# Reshaping a nanobody's contact surface on Cas2

The surface at stake lies on Cas2, a CRISPR-associated endoribonuclease from Euryarchaeota. Cas2 is best known for working with Cas1 when new spacers are added to a CRISPR array. The nanobody covers two helical stretches of the target. One runs from S16 to F28 and offers a mixed face: polar N19, basic R20, acidic D23, and the nonpolar or aromatic V24, F26 and Y27. The other, from H49 to D57, is rich in polar and acidic side chains, among them E52, Q53, D56 and D57. N29 sits in a loop just past the first helix, and K91, V94 and V95 lie near the end of the chain.

Everything here, structures and outcomes alike, is computed by a structural model; it is plausible, but no experiment has checked it.

Target, Cas2: MPSKFVLIAYDITDNSLRNRLVDVLFYFNLQRVQYSVFLGYISETHLNHMVEQIYDDFEHEDVKILIVEICKGCFKNIRSINYDIPKEERKHLVV

Starting nanobody: DVQLVESGGGLVQPGGSLRLSCAASESIFSSYLVAWYRQGPGEQRELVAVIFSNGKTDYADSVKGRFTISRDNAKNMVYLLMSNLRPEDTAVYYCNRGGREPWGQGTQVTVSS

A model of the two together, with the target as the first chain:
């Protein structure tokens, strides 16, 4: 399955709700690059599972979550100041 | 900050059963995703099973139908019931909040061949 590169940003003030999302994002092997921003590679199958889990957990909560898939061509054009964007897919520890 | 502690490992014959336990010290345990991982000699750590905070579960293909993950939020426990054990299930088993540091000591499971 081809891998996707994704960015997830959120605005969640409640610590319990925020930690619930953070646990999911780490489980799916994404990297935290800012306090409320994760990104990384994920297979299409695992992306679908992650999005489904996020929806199940947060659909009815008062939170804001943005999930952005970044195409491979667009990935080359990402610019960063003062941090490293992951360039290679990490080894996955997910089902 | 939550510390997870594994227990329940041991020596078991092929075809046998064993239940592993993952204990947490924090009262907010019910909001946690908990996953079981295992590492055999000279191997990389691999995912075995996961239980999400909403109770949804998933399993590695190699253990589907043989292992069951469950949680008891009143006791702050997650369990891994392992049935029909095989020699290839021999490993140190770890529970963790989604595969991140720090890892516990783990609990050794040995299935005699």
């Amino acid at each position: 399955m081809p891998s996707k590169f994704v960015l997830i940003a959120y605005d969640i003030t409640d610590n319990s709700l925020r930690n619930r999302l953070v646990d999911v994002l780490f489980y799916f092997n994404l990297q935290r690059v800012q306090y409320s921003v994760f990104l990384g590679y994920i297979s299409e199958t695992h992306l679908n599972h992650m999005v489904e889990q996020i929806y199940d957990d947060f659909e009815h909560e008062d939170v804001k979550i943005l999930i952005v898939e970044i195409c491979k061509g667009c990935f080359k054009n990402i610019r960063s100041i003062n941090y490293d964007i992951p360039k290679e897919e990490r080894k996955h520890l997910v089902v | 900050d939550v510390q997870l502690v594994e227990s329940g490992g041991g020596l078991v014959q092929p075809g046998g059963s064993l239940r592993l336990s993952c204990a947490a010290s924090e009262s907010i345990f019910s909001s946690y995703l908990v996953a079981w991982y295992r590492q055999g000699p000279g191997e990389q750590r691999e995912l075995v099973a996961v239980i999400f905070s909403n109770g949804k579960t998933d399993y590695a293909d190699s253990v589907k139908g043989r292992f069951t993950i469950s949680r008891d939020n009143a006791k702050n426990m997650v369990y891994l019931l392992m049935s029909n054990l095989r020699p290839e299930d021999t490993a140190v088993y770890y529970c963790n909040r989604g595969g991140r540091e720090p890892w516990g000591q783990g609990t050794q499971v040995t299935v005699s061949s």

Residues are numbered straight along each chain as shown, not by an antibody scheme.

In the starting model, the binder's L33 (CDR1), V50 and F52 (both CDR2) form a nonpolar patch against the target's V24 and Y27. In CDR3, the binder's R97 and R100 both form salt bridges with the target's D23. The framework also takes part: Q44 rests on K91, and L47 on Y27, V94 and V95.

Each step below introduces one or two mutations into the parent, meaning the best design so far. A variant predicted to be better becomes the next parent; otherwise the parent stays. Try answering each question before reading on.

## F52R

Assume F52R is introduced in the binder's CDR2. Is binding to the target predicted to drop?

Yes, it is predicted to drop sharply, and the parent stays as it is. In the parent, F52 lies against the target's V24, Y27 and Q53. With R52 the model no longer settles on a reliable placement, so no new contacts can be read. A likely reason is that arginine replaces a nonpolar aromatic ring with a charged chain beside largely nonpolar neighbors.

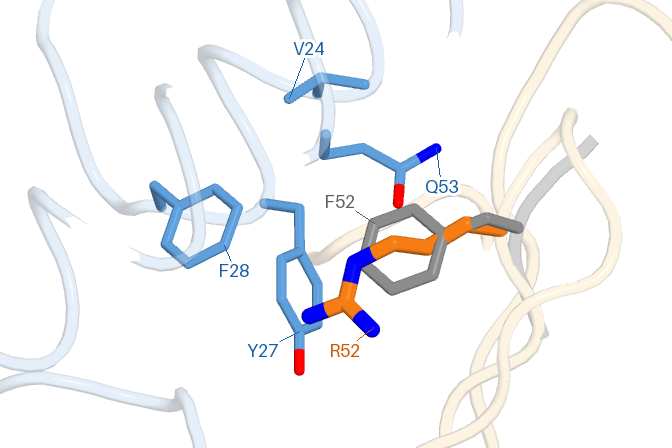
F52R laid onto the parent's pose, with the old side chain in gray, the new one in orange and the target's V24, Y27, F28 and Q53 in blue. The close-ups each come from a single predicted structure, whose polar contacts are dashed; the text goes by what most predictions agree on, which may be fewer bonds.

## R97Q and R100G

Are R97Q and R100G, introduced together in CDR3, tolerated without loss of affinity?

No, much of the affinity is predicted to be lost, and the parent is kept. Both arginines form salt bridges with the target's D23, and R100 also lies against F26. The double variant gives no dependable pose. Removing both positive partners of an acidic residue at once probably hurts, but the pair cannot show which mutation matters more.

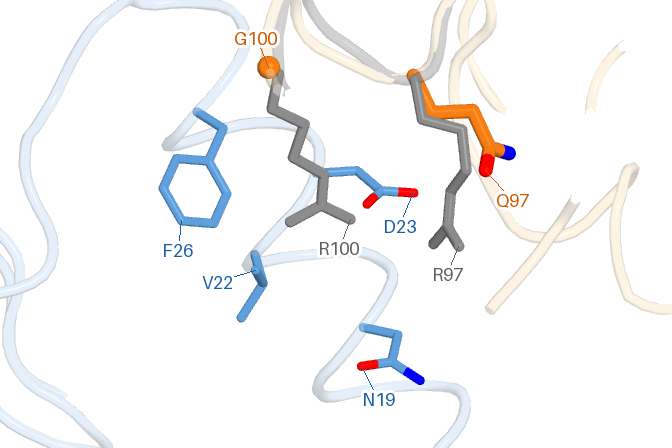
R97Q and R100G laid onto the parent's pose, with the target's N19, V22, D23 and F26.

## S31H

For binding to the target, is the S31H variant, changed in CDR1, an upgrade or a downgrade?

Neither; it is predicted to be a sideways move, so the parent does not change. S31 makes only slight contact with the target's S16, R20 and D23, and H31 only grazes R20. Elsewhere, the binder's S53 gains a hydrogen bond to D57 but loses its packing against R20, N54 gains a hydrogen bond to D56, and G98 pairs backbone to backbone with Y27. These contacts do not explain why the apparent gains bring no predicted benefit.

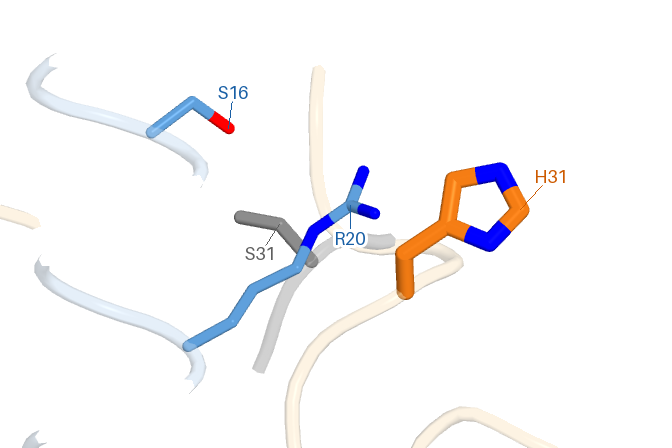
S31H, with the target's S16 and R20.

## D58F

Assume D58F is introduced at the edge of CDR2. Is binding predicted to drop?

No, it is predicted to stay about level, and the parent remains in place. D58 touches the target's V95, while F58 finds no lasting contact at all. The large aromatic ring gains nothing visible here, and the lost touch on V95 seems to cost little. The inference is that this position contributes little to the modelled interface.

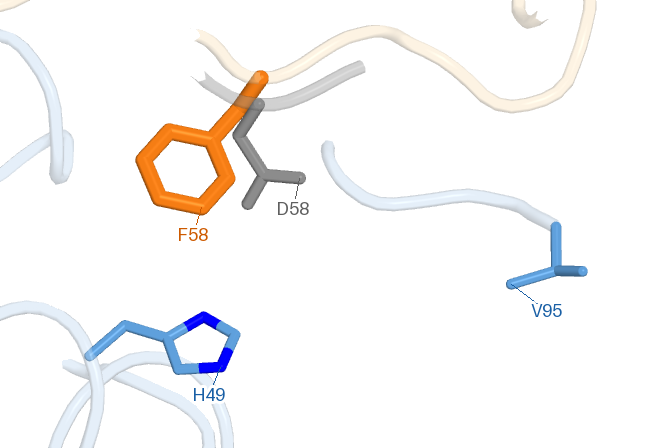
D58F, with the target's H49 and V95.

## Y32R

Is Y32R, in CDR1, tolerated without loss of affinity?

Yes, and the predicted affinity even improves, so this variant becomes the new parent. Y32 merely brushes the target's D23. R32 lies against N19 and D23 and forms a salt bridge with D23. Around it, the binder's S31 gains a backbone hydrogen bond to R20, S53 one to D57 and N54 one to Q53. The binder's R97 gives up its own salt bridge with D23. Placing a positive charge beside this acidic residue is the likely source of the gain.

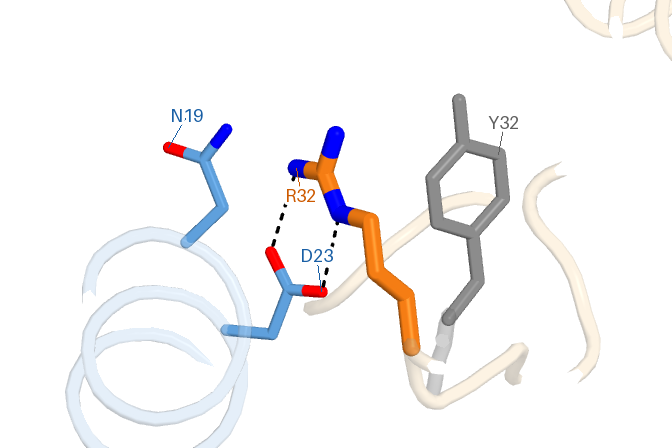
Y32R, with the target's N19 and D23.

## L33M and F52Y

For binding to the target, is the variant carrying both L33M and F52Y an upgrade or a downgrade?

It is predicted to be a clear downgrade, far below the parent, which still carries R32 and moves on unchanged. L33 lies against the target's D23 and V24, and F52 against Y27 and Q53. The double variant has no trustworthy pose from which to read replacements. Both mutations are modest in size, but each puts a different side chain into the nonpolar patch. This step alone cannot say which one does the damage.

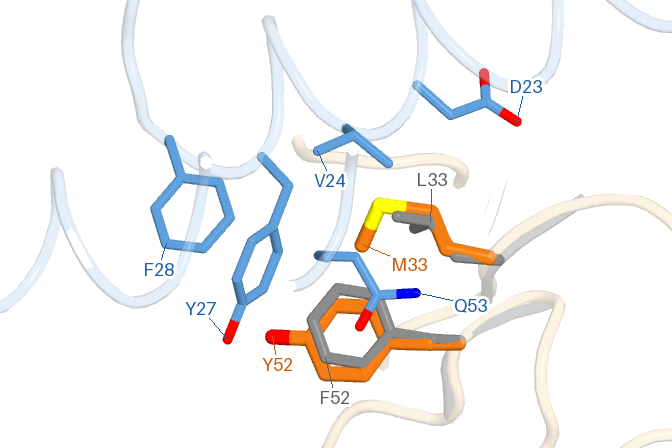
L33M and F52Y laid onto the parent's pose, with the target's D23, V24, Y27, F28 and Q53.

## F52L and S53R

Assume F52L and S53R are introduced side by side in CDR2. Is binding predicted to drop?

Yes, a large drop is predicted, and the parent is retained. F52 covers the target's Y27 and Q53, while S53 touches R20 and hydrogen-bonds to D57. Neither new side chain can be placed with confidence. Leucine is nonpolar but lacks the aromatic ring, and R53 would bring a positive charge close to the target's own R20. Either could contribute, and the two are not separated.

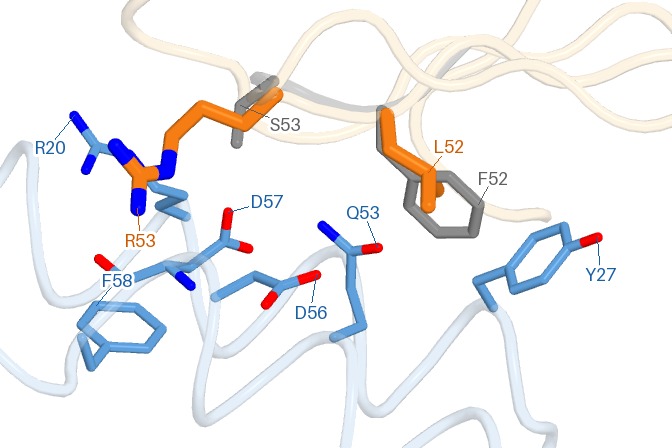
F52L and S53R laid onto the parent's pose, with the target's R20, Y27, Q53, D56, D57 and F58.

## L33A and S53G

Are L33A and S53G, introduced together, tolerated without loss of affinity?

No, the predicted loss is large, and the parent stands. L33 fills space against the target's D23 and V24; S53 touches R20 and hydrogen-bonds to D57. The model offers no firm pose for the variant. Alanine gives up most of leucine's nonpolar bulk, and glycine has no side chain with which to replace serine's contacts. That fits the result, though the share owed to each mutation is unknown.

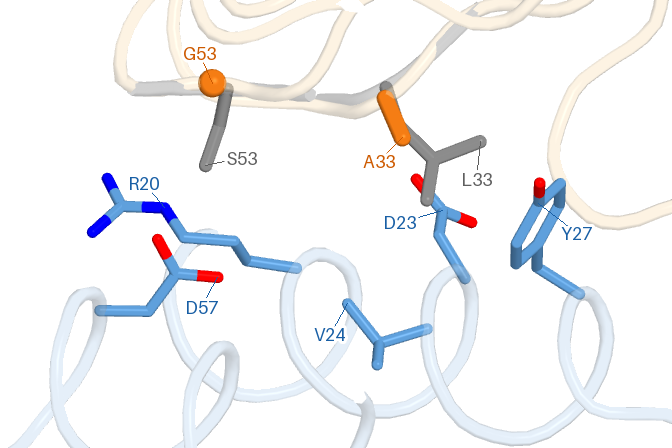
L33A and S53G laid onto the parent's pose, with the target's R20, D23, V24, Y27 and D57.

## S31T and A35L

For binding to the target, is the variant with S31T and A35L, both in CDR1, an upgrade or a downgrade?

A downgrade, and by prediction a severe one; the parent carries on. T31 keeps the backbone hydrogen bond to the target's R20. L35 now packs against Y27, which A35 only skims. Three contacts elsewhere vanish: the binder's N54 with Q53, K56 with E52 (a salt bridge), and G98 with the backbone of Y27. The bulkier leucine may push neighboring parts of the binder out of place, but the mutations came together, so this remains a guess.

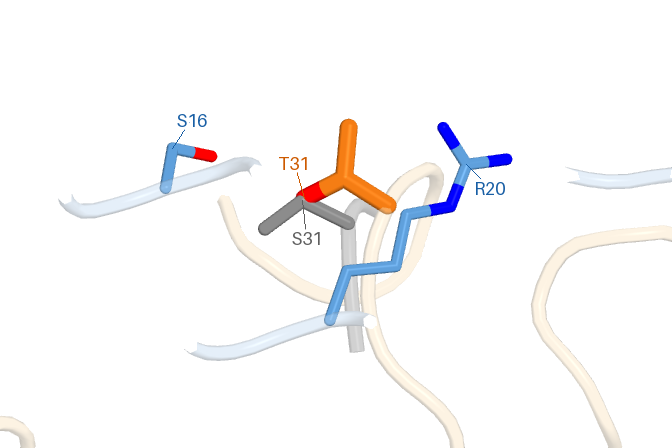
S31T, with the target's S16 and R20.

## F52Y

Assume F52Y is introduced by itself. Is binding to the target predicted to drop?

Yes, it is predicted to drop steeply, and the parent is unchanged. F52 rests on the target's Y27 and Q53, and the tyrosine version yields no reliable pose. Tyrosine keeps the aromatic ring and adds a hydroxyl group, so the added polarity or size is the probable problem. This also sheds light on the earlier pair with L33M: F52Y is enough to cause a large predicted loss alone, which leaves the effect of L33M unknown.

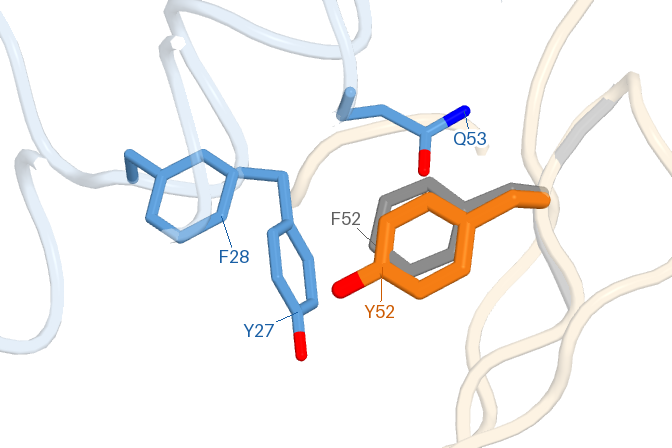
F52Y laid onto the parent's pose, with the target's Y27, F28 and Q53.

## V50I

Is V50I, in CDR2, tolerated without loss of affinity?

No, affinity is predicted to fall heavily, and the parent is kept. The contacts give little warning: V50 packs against the target's Y27, and so does I50. They do not explain the size of the loss. Isoleucine is slightly larger than valine, so a tight fit with no room to spare is possible, but nothing here confirms it.

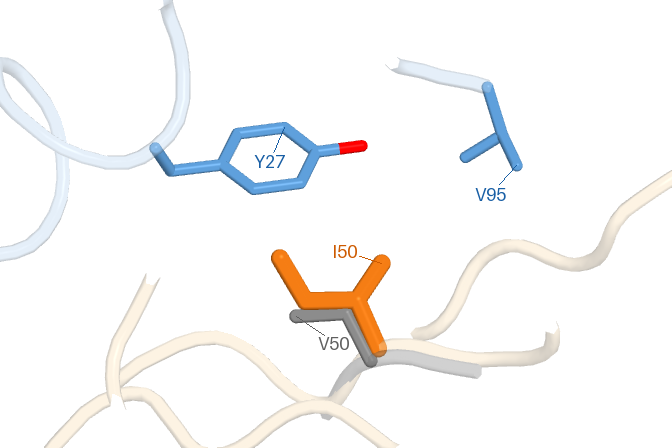
V50I, with the target's Y27 and V95.

## R32G and G99A

For binding to the target, is the variant combining R32G in CDR1 with G99A in CDR3 an upgrade or a downgrade?

A downgrade, predicted to be plainly worse than the parent, which therefore stays. R32 lies against the target's N19 and D23 and forms a salt bridge with D23; G32 only grazes D23. The binder's R97 recovers a salt bridge with D23, but this does not make up the difference. Position 99 has no lasting contact before or after. The loss of the charged side chain at 32 is the likelier cause, though G99A is not tested separately.

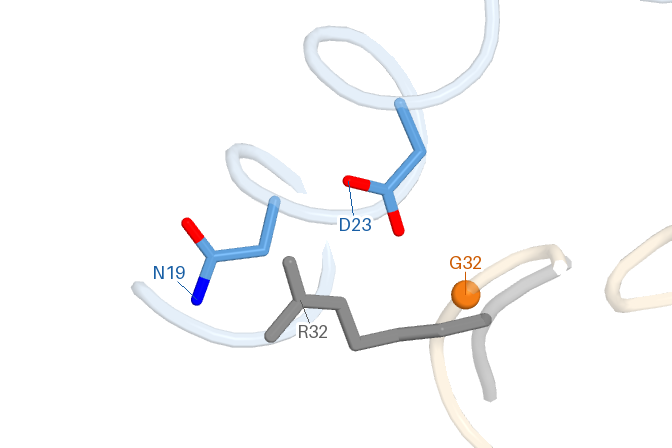
R32G, with the target's N19 and D23.

## F52Q and R100F

Assume F52Q and R100F are introduced together. Is binding predicted to drop?

Yes, far below the parent, which the prediction leaves in place. F52 covers the target's Y27 and Q53, while R100 forms a salt bridge with D23 and rests on F26. No confident placement emerges for the variant. Glutamine puts a polar chain where an aromatic ring sat, and phenylalanine offers D23 no polar partner. Both changes look unfavorable, but their effects cannot be told apart.

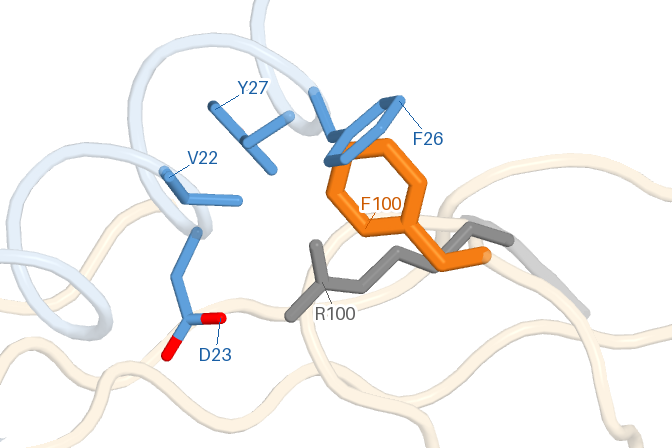
R100F laid onto the parent's pose, with the target's V22, D23, F26 and Y27.

## G98R

Is G98R, in CDR3, tolerated without loss of affinity?

No, a large loss is predicted, and the parent holds its place. G98 meets the target through its backbone, which hydrogen-bonds to the backbone of Y27. With R98 the model finds no dependable pose. A long side chain where there was none probably disturbs this close approach.

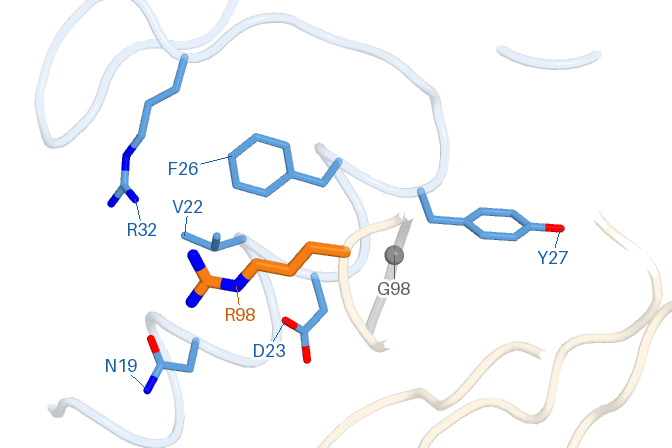
G98R laid onto the parent's pose, with the target's N19, V22, D23, F26, Y27 and R32.

## R32K

For binding to the target, is the R32K variant an upgrade or a downgrade?

A downgrade, and a large one by prediction, so the parent keeps its arginine. R32 lies against the target's N19 and D23 and forms a salt bridge with D23. Lysine carries the same charge, yet its contacts cannot be read with confidence. Charge alone therefore seems insufficient, and arginine's larger, flatter end group may matter. The contacts do not explain why so mild a swap should cost so much.

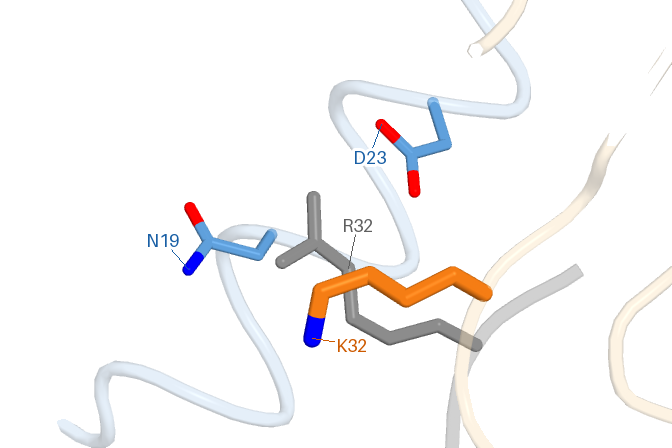
R32K, with the target's N19 and D23.

## G98V and R100Q

Assume G98V and R100Q are introduced together in CDR3. Is binding to the target predicted to drop?

Yes, it is predicted to drop a long way, and the parent is not replaced. G98 provides the backbone pairing with the target's Y27, and R100 the salt bridge with D23 and the packing on F26. The variant has no reliable pose. Valine adds bulk at a glycine that sits close to the target, while glutamine gives up a charge but stays polar. The pair does not reveal which change is responsible.

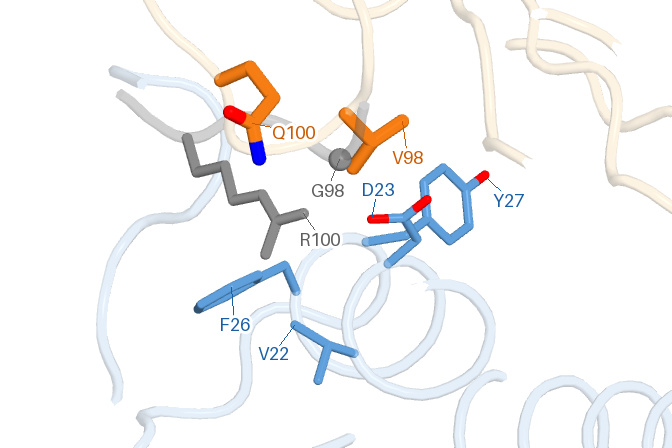
G98V and R100Q, with the target's V22, D23, F26 and Y27.

## G99N and R100Q

Are G99N and R100Q, neighbors in CDR3, tolerated without loss of affinity?

Yes, and affinity is predicted to improve, so this variant becomes the parent. G99 has no steady contact, whereas N99 hydrogen-bonds to the target's N29. Q100 exchanges the salt bridge with D23 for a hydrogen bond and still rests on F26. The binder's R32 no longer packs against D23. The new polar contact with N29 may help, but the gain belongs to the pair. Since R100Q is present here too, G98V becomes the likelier culprit in the previous step.

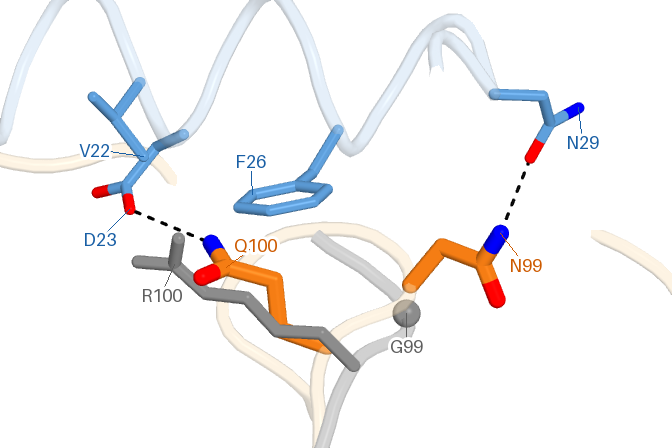
G99N and R100Q, with the target's V22, D23, F26 and N29.

## The design that comes out ahead

The best design overall is the starting nanobody with Y32R, G99N and R100Q. It is predicted to be far better than the start, with moderate confidence in its modelled interface.

Final nanobody: DVQLVESGGGLVQPGGSLRLSCAASESIFSSRLVAWYRQGPGEQRELVAVIFSNGKTDYADSVKGRFTISRDNAKNMVYLLMSNLRPEDTAVYYCNRGNQEPWGQGTQVTVSS

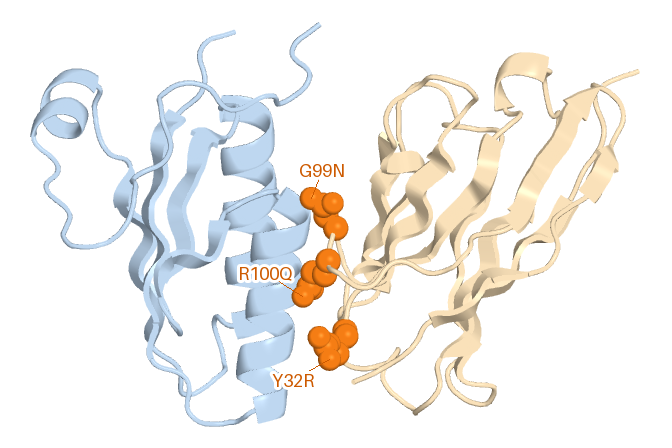
The whole final complex, with the target in pale blue, the binder in pale orange and the side chains that differ from the start as orange spheres.

## What this target wants from a binder

The predictions favor a snug nonpolar center around the target's V24 and Y27, ringed by well-placed polar contacts. Position 52 gives the clearest lesson. Phenylalanine is favored there; tyrosine fails alone, arginine fails alone, and leucine and glutamine fail in pairs. A ring without added polarity seems to be what suits Y27, F28 and Q53. Valine is favored at 50, where even isoleucine is predicted to cost a great deal. Leucine at 33 looks worth keeping, though its replacements were tried only alongside other mutations.

Next to D23, the predictions favor arginine at 32. Lysine does poorly there, and glycine does too, though in a pair. At 100, glutamine works beside N99 and R32, so a salt bridge from that position is not essential. Glycine and phenylalanine there appear only in failing pairs.

Glycine is favored at 98, where the backbone meets Y27 and both larger side chains accompany large losses. Asparagine at 99 can reach N29. Serine at 53, touching R20 and D57, is best left alone, although its replacements were never isolated. Positions 31 and 58 look more forgiving: S31H and D58F are both predicted to change little.

What to avoid, then, is charge or extra polarity at 52, added bulk at 50 or 98, and the loss of arginine at 32.